The target is a TrkA-N domain-containing protein from Clostridium, possibly a single domain of it.

Target sequence: MYNAIIGTGIFTKLLIENFIESNKNIILISNKDDLEKFKNDTSIIKKSLDIKNSKLIRYEILSKNYSKTIIYTDNDMLTLMLAESLKDIDNIYAIFNSKSINKLVTSNCNCLFIDEIFKKYFNEEIL

Starting minibinder sequence: MISLKEVIELFAERLEEIMNDDDSGFDDFEMEALVISYNILKKILEEDDYTPENYELLFIMLDFYPEKNDEDFKEIRELAEESREEEEEEQ

A model of the two together, with the target as the first chain:
């Protein structure tokens, strides 16, 4: 059973490592140029899709029955647009870089905000 | 000197112009994003909800849209950067 990551960003390699260390199968779905940065990650399946084509992405997710689907891109507007397109599908998780995008989030999504998580960890462990 | 309110007003006005222009050069996905961006900017203006965190939101929106499609977005981004820098200097 596979988990999907849609898009790429600065933490994508960390996400992949966590899945692999947990013995979870993963497919990385993104634009061809994005996937080029991961050409040496031979332990994962890579699939080239135009992630600005939300209907195409929605079809992929509905047809493949992934266990968990993680949306994470380098621009929070793109992440938001994809999450909104998939909002009626179970097991969709949206990871945003900035809590500022939360003003635009209108759906009940499983949302994570990296800057908020880091800030909370810094306050708990160092301050 | 341009205020955060003035930057938001300029951006919302430009988004509205694009949404009403059949030949804007933005695809359907980008237009959907424009509508979402417009709606939140209008809400900020209507509620007078001006906070420094709005600058980060403006940059997220502006970075999503290609500059080649609208030179005004480039100007608005520059004004937002100037507005934020001036506000930081006053502190």

All structures and binding effects described here are computed, not measured.

What is the predicted consequence of p.Phe29Met with p.Asp48Gly, given that binder Phe29, in helix 2, rests against target Lys52, Leu78 and Met81, while loop residue Asp48 makes no lasting contact? Predicted binding is enhanced, and this variant becomes the incumbent, the best design so far. Met29 keeps those partners and adds target Ser54 and Leu82, while Gly48 stays clear. Flexible methionine may fit this largely hydrophobic patch better than a rigid ring, though the trial cannot separate the substitutions.

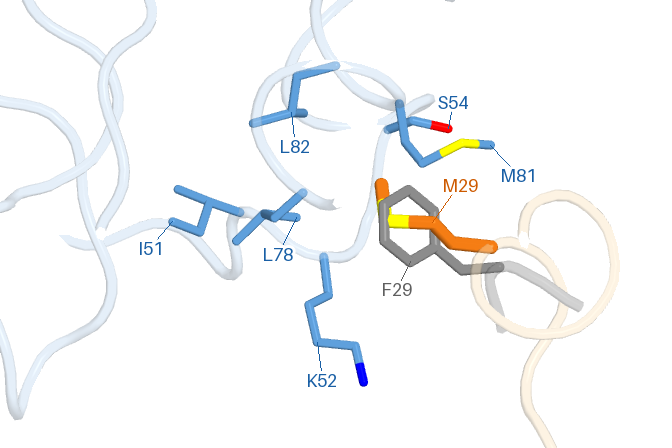
Binder p.Phe29Met near target Lys52, Leu78, Met81 and Leu82, with the old side chain gray, the new one orange and target residues blue. Each close-up shows one of several predicted models, with close polar atoms joined by dashes; the text follows the consensus of the predictions, so the two can differ.

In binder helix 2, Ala33 and Ile36 both touch target Met77 and Met81, and Ile36 also reaches Leu104. Do p.Ala33Met and p.Ile36Tyr strengthen the hold? No, predicted binding weakens, and both are discarded. Met33 adds target Leu80 and Glu84, Tyr36 moves to Glu84 and Thr106, and Met29 loses Lys52, Leu78 and Leu82. The added bulk probably displaces the helix.

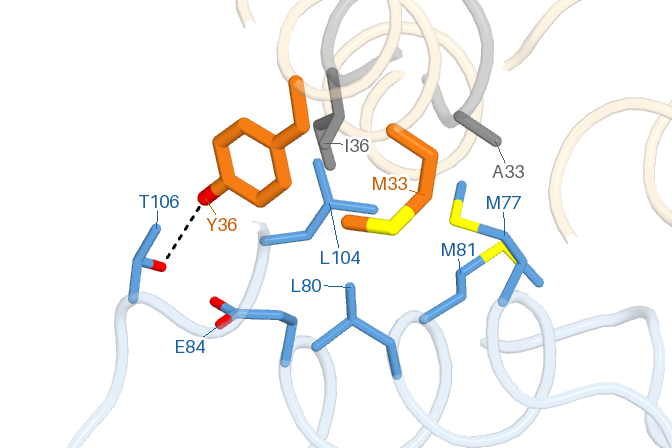
Binder p.Ala33Met and p.Ile36Tyr beside target Met77, Met81, Glu84 and Leu104.

Do p.Asn54Gln and p.Leu57Met sacrifice binding strength, when in binder helix 3 Asn54 grazes target Lys103 and Leu57 nestles against Ser100, Ile101, Lys103 and Leu104? Yes, predicted strength falls sharply. No reliable binding arrangement emerges, so contacts cannot explain the loss. Leucine's branched shape may matter, but Gln54 could share the blame.

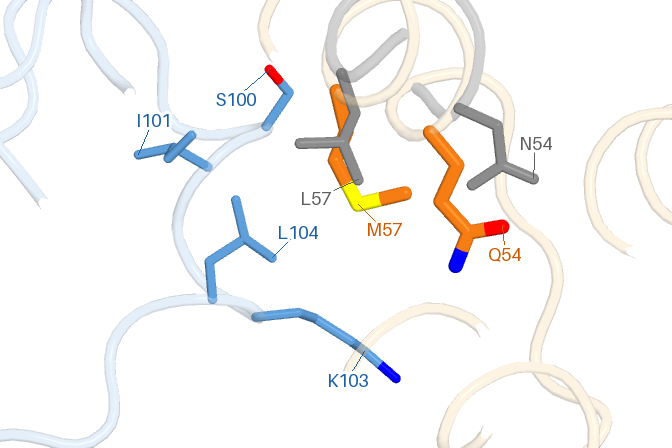
Binder p.Asn54Gln and p.Leu57Met near target Ser100, Ile101, Lys103 and Leu104.

Binder loop residue Asp27 forms a salt bridge with target Lys52. Would p.Asp27Asn count as affinity maturation? Yes, predicted affinity rises, giving a new incumbent. Neutral Asn27 only brushes Lys52, and binder Glu30 loses its packing there, but binder Phe64 now meets that lysine and hydrogen-bonds to it through the backbone. Releasing the salt bridge may let Lys52 settle into a more useful position.

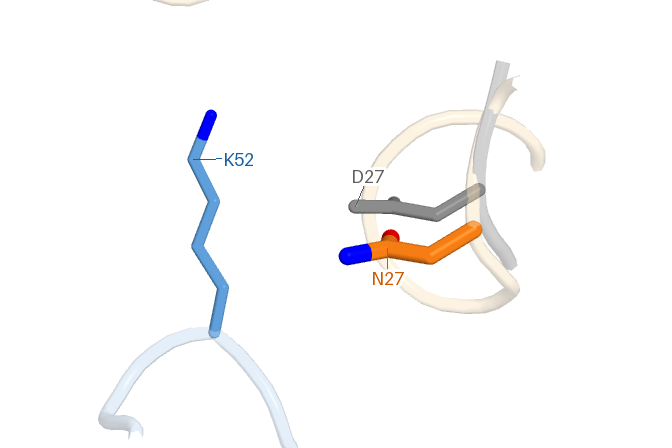
Binder p.Asp27Asn beside target Lys52.

How does predicted binding respond to p.Ala33Leu with p.Glu56Gly, where binder Ala33 touches target Met77 and Met81, and Glu56, in helix 3, touches Ser100? It is greatly reduced. Leu33 trades Met77 for Leu80, Gly56 has no stable partner, and Met29 again loses Lys52, Leu78 and Leu82. Crowding at position 33 is a plausible cause, and glycine may also destabilize its helix.

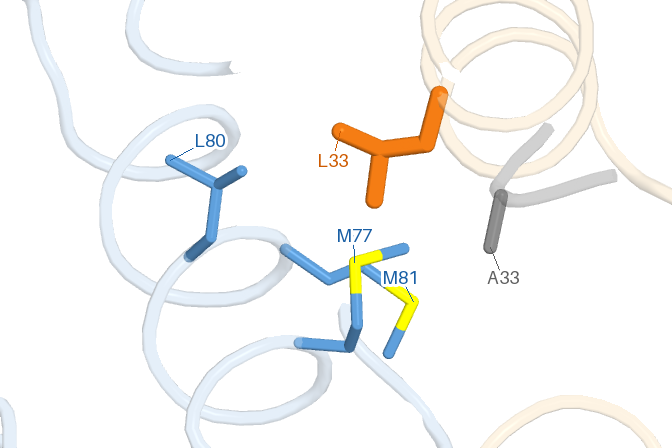
Binder p.Ala33Leu among target Met77, Leu80 and Met81.

Binder Glu32, in helix 2, lies against target Met81. Does p.Glu32Leu tighten the grip? No, modelled binding gets weaker, and Glu32 stays. Leu32 still touches Met81, and binder Glu30 regains its packing with Lys52, so the contacts leave the decline unexplained. Making this side chain hydrophobic wins it no new partner.

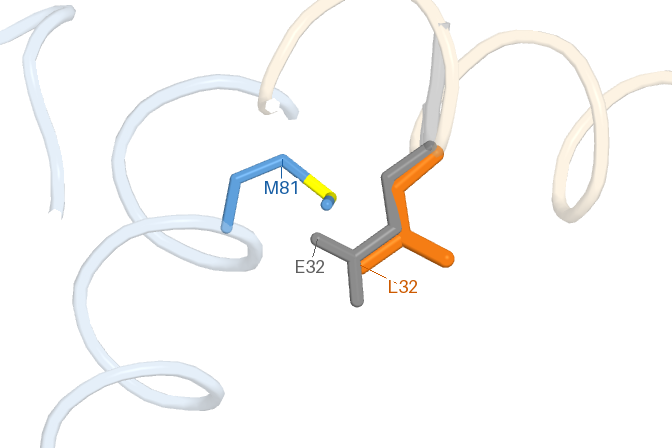
Binder p.Glu32Leu next to target Met81.

Do p.Asn27His and p.Phe64Ile cost binding strength, given that binder Asn27 skims target Lys52, while Phe64, in helix 3, contacts Lys52, Asn75, Met77 and Leu78? Yes, the predicted cost is large, and the complex cannot be modelled with confidence. Isoleucine may be too short to span the surface the ring covers, although His27 is not tested alone.

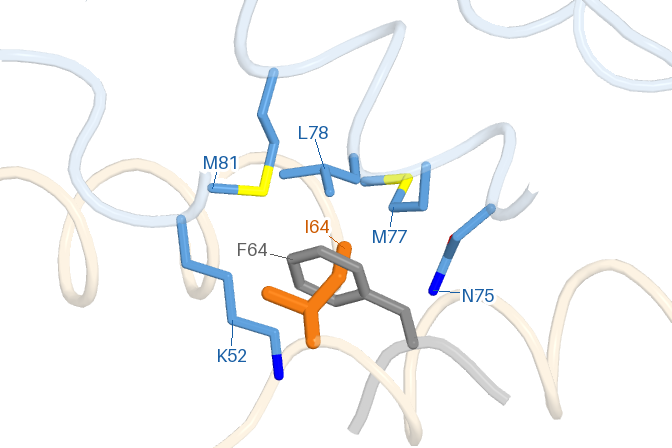
Binder p.Phe64Ile near target Lys52, Asn75, Met77 and Leu78.

Binder Met29 touches target Lys52, Ser54, Leu78, Met81 and Leu82, and Glu32 touches Met81. Would p.Met29Phe with p.Glu32Lys mature affinity? No, computed affinity erodes. Phe29 misses Leu82, Lys32 hardly reaches Met81, and binder Phe64 loses its backbone hydrogen bond to Lys52. This fits a preference for methionine at 29, though the charge reversal at 32 may contribute.

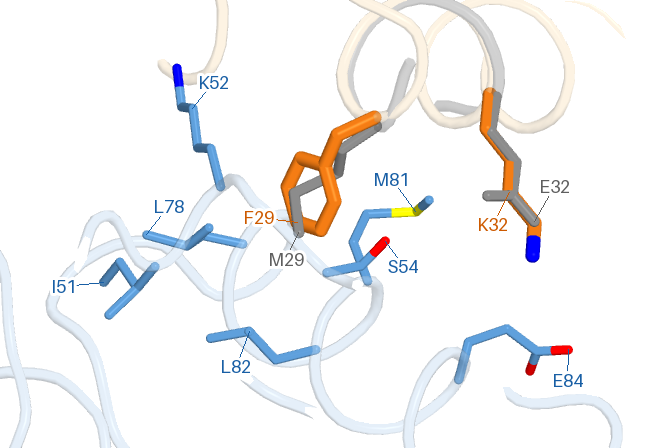
Binder p.Met29Phe and p.Glu32Lys near target Lys52, Leu78, Met81 and Leu82.

What follows from p.Met29Ser with p.Glu53Tyr, when binder Met29 fills the patch around target Leu78, Met81 and Leu82, and Glu53, in helix 3, grazes Ser100? Predicted binding drops steeply, with no dependable placement of the binder. Small, polar serine probably leaves the hydrophobic patch uncovered, while the effect of Tyr53 is unresolved.

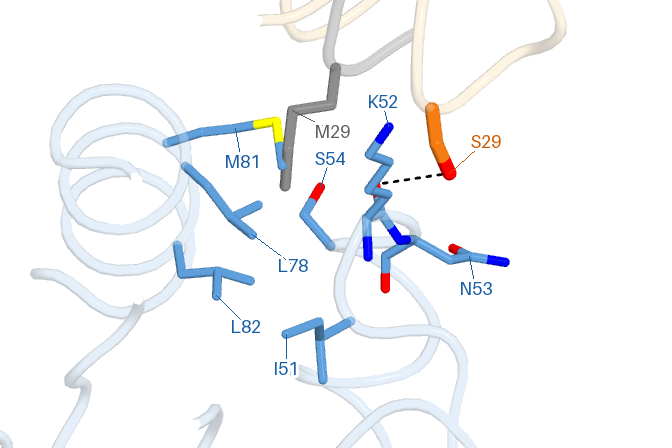
Binder p.Met29Ser facing target Lys52, Leu78, Met81 and Leu82.

Neither binder Tyr65, in a loop, nor Phe73, in helix 4, has a lasting target contact. Do p.Tyr65Phe and p.Phe73Leu strengthen binding? Yes, predicted binding strengthens, and both enter the incumbent. The new residues also stay off the target, but binder Asn54 gains a hydrogen bond to target Lys103, and Glu30 leans on Lys52 again. The benefit is presumably indirect, perhaps through the binder's internal packing, and cannot be assigned to either substitution.

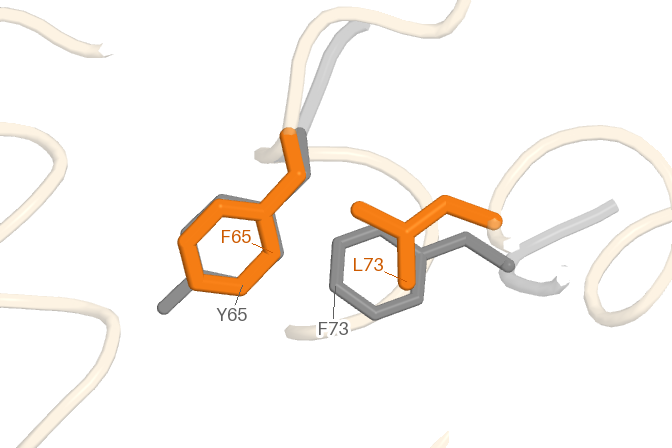
Binder p.Tyr65Phe and p.Phe73Leu, with no target residue close enough to draw.

Binder Glu32 now only brushes target Met81, while Ile36 contacts Met77, Met81 and Leu104. Do p.Glu32Trp and p.Ile36Thr sacrifice strength? Yes, some predicted strength is lost. Trp32 reaches target Leu80, Met81 and Glu84, but Thr36 keeps only Leu104, and Met29 swaps Lys52, Leu78 and Leu82 for Glu84 and Ser85. The ring's new contacts apparently do not repay the lost hydrophobic packing.

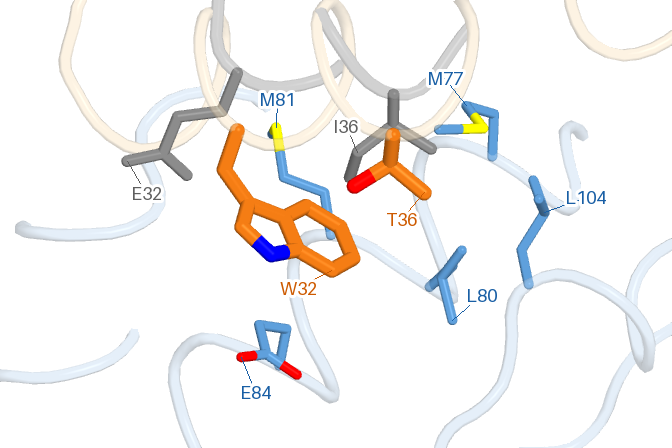
Binder p.Glu32Trp and p.Ile36Thr near target Met77, Met81, Glu84 and Leu104.

Would p.Glu53Lys with p.Leu57Met be affinity-maturing, given that binder Glu53 now has a backbone hydrogen bond to target Ser100, and Leu57 meets Ser100, Ile101 and Leu104? No, expected affinity erodes severely, and no convincing complex appears. Met57 is common to this trial and an earlier one that ends the same way, which casts suspicion on it. Nearby target lysines might also repel Lys53.

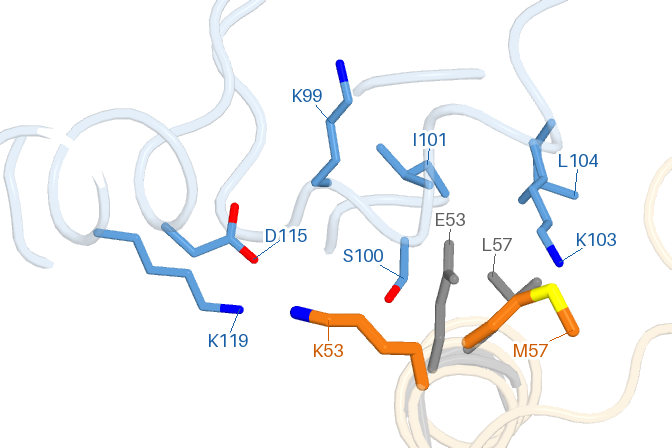
Binder p.Glu53Lys and p.Leu57Met near target Lys99, Ser100, Lys103 and Leu104.

Binder Glu32 sits at the fringe of target Met81, and Phe64 spans Lys52, Asn75, Met77 and Leu78. What do p.Glu32Gln and p.Phe64Val do to predicted binding? They reduce it greatly, leaving the binder's position uncertain. Like isoleucine, valine is branched near the backbone and lacks the ring's reach, which makes it the likelier cause without clearing Gln32.

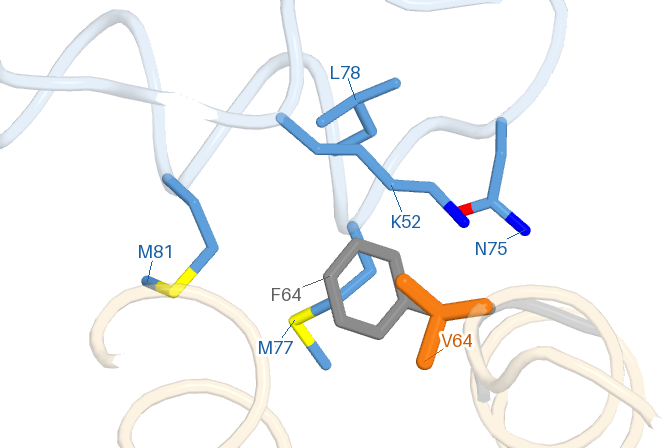
Binder p.Phe64Val near target Lys52, Asn75, Met77 and Leu78.

Binder Glu30, in helix 2, forms a salt bridge with target Lys52, while Glu56 hydrogen-bonds to Ser98, touches Ser100 and lies near the like-charged Asp115. Do p.Glu30Pro and p.Glu56Tyr improve the hold? No, predicted binding is far weaker. Tyr56 hydrogen-bonds to target Asp76, but Pro30 forfeits the salt bridge, and Met29 loses Lys52, Leu78 and Met81. Proline may distort the helix, masking any benefit from tyrosine.

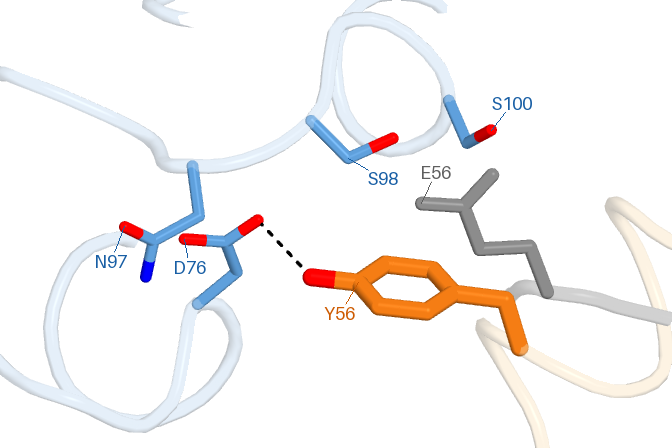
Binder p.Glu56Tyr among target Asp76, Ser98 and Ser100.

Is strength given up with p.Asp49Tyr and p.Glu53Asp, when binder loop residue Asp49 grazes target Lys103, and Glu53 both touches and hydrogen-bonds to Ser100? Yes, modelled strength declines. Tyr49 finds no steady partner, Asp53 scarcely meets Ser100, and the bond from binder Asn54 to target Lys103 disappears. Aspartate may be too short here, and removing the charge near Lys103 could also hurt.

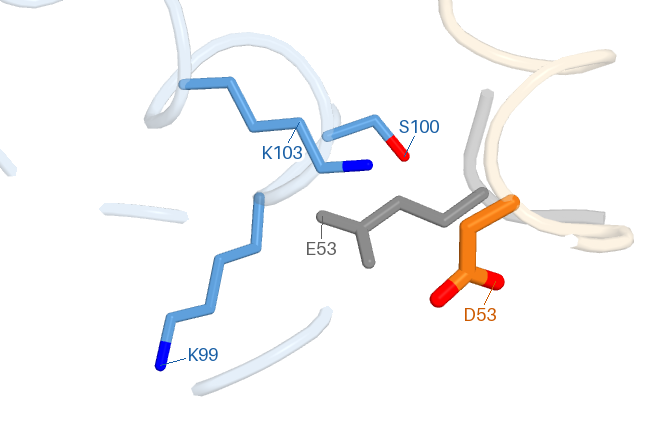
Binder p.Glu53Asp near target Lys99, Ser100 and Lys103.

Binder Ile36 and Leu57 share target Leu104, with Ile36 also on Met77 and Met81, and Leu57 on Ser100 and Ile101. Would p.Ile36Ala with p.Leu57Asp mature affinity? No, predicted affinity falls heavily. The binder shifts, leaving Ala36 at target Glu84 and Asp57 at Met77. Shrinking one hydrophobic side chain and charging the other probably removes the anchorage around Leu104.

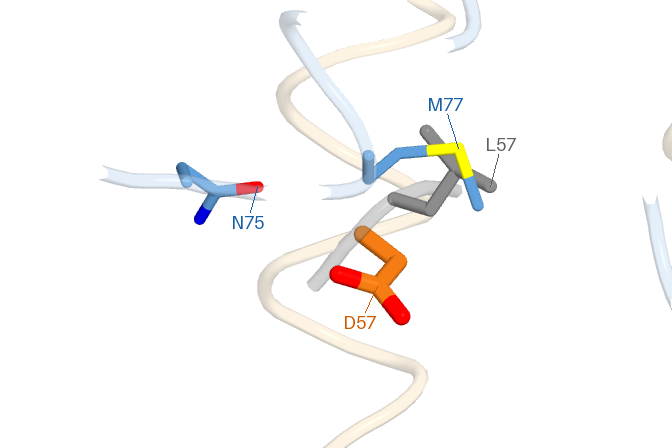
Binder p.Leu57Asp near target Asn75 and Met77, with the old binder laid onto the new pose.

What is the expected effect of p.Met29Val with p.Ala33Ile, where binder Met29 touches target Lys52, Leu78, Met81 and Leu82, and Ala33 touches Met77 and Met81? Predicted binding is much reduced. Both new residues keep Met81 but move toward target Glu84, and binder Glu30 loses its salt bridge to Lys52. Valine seems too short for its site and isoleucine too bulky, echoing the other enlargements of Ala33.

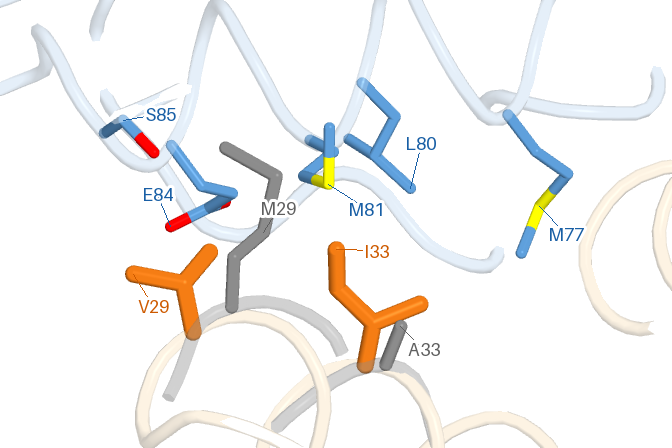
Binder p.Met29Val and p.Ala33Ile near target Met81, Glu84 and Ser85, with the old binder laid onto the new pose.

The best design overall carries p.Asp27Asn, p.Phe29Met, p.Asp48Gly, p.Tyr65Phe and p.Phe73Leu. It is predicted to bind far better than the start, through a confidently modelled interface.

Final sequence: MISLKEVIELFAERLEEIMNDDDSGFNDMEMEALVISYNILKKILEEGDYTPENYELLFIMLDFFPEKNDEDLKEIRELAEESREEEEEEQ

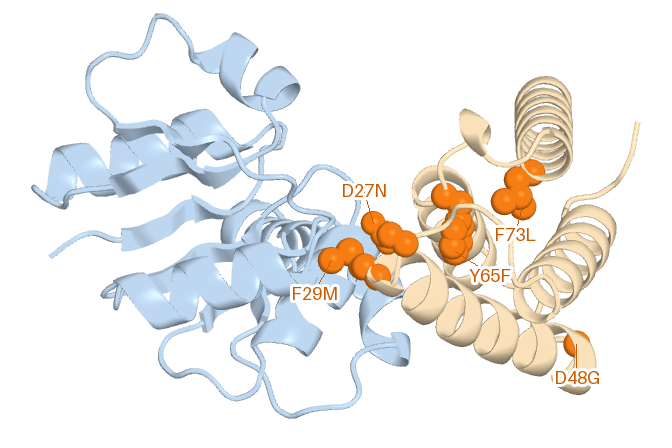
The whole final complex, with the target pale blue, the binder pale orange and side chains that differ from the start as orange spheres.

The predictions favor a binder whose helices 2 and 3 cover target Met77, Leu78, Met81, Leu82 and Leu104 with closely fitted hydrophobic side chains. That means long, flexible methionine at binder position 29, small alanine at 33, isoleucine at 36, leucine at 57 and an aromatic ring at 64, with the untested Ile40 and Ile60 completing the surface. Around it, they favor neutral asparagine over aspartate at 27, Glu30 paired with target Lys52, and Glu53, Asn54 and Glu56 hydrogen-bonding to target Ser100, Lys103 and Ser98, respectively. Glutamate is also preferred at 32, for unclear reasons.

They disfavor bulk at 33, short side chains at 29 or 64, replacements for Ile36 or Leu57, and glycine or proline in the contacting helices. New contacts toward target Glu84 repeatedly accompany weaker predicted binding when position 29 leaves Leu78 and Leu82. Since most substitutions come in pairs, these preferences are largely inferences, and only those at 27 and 32 rest on single changes.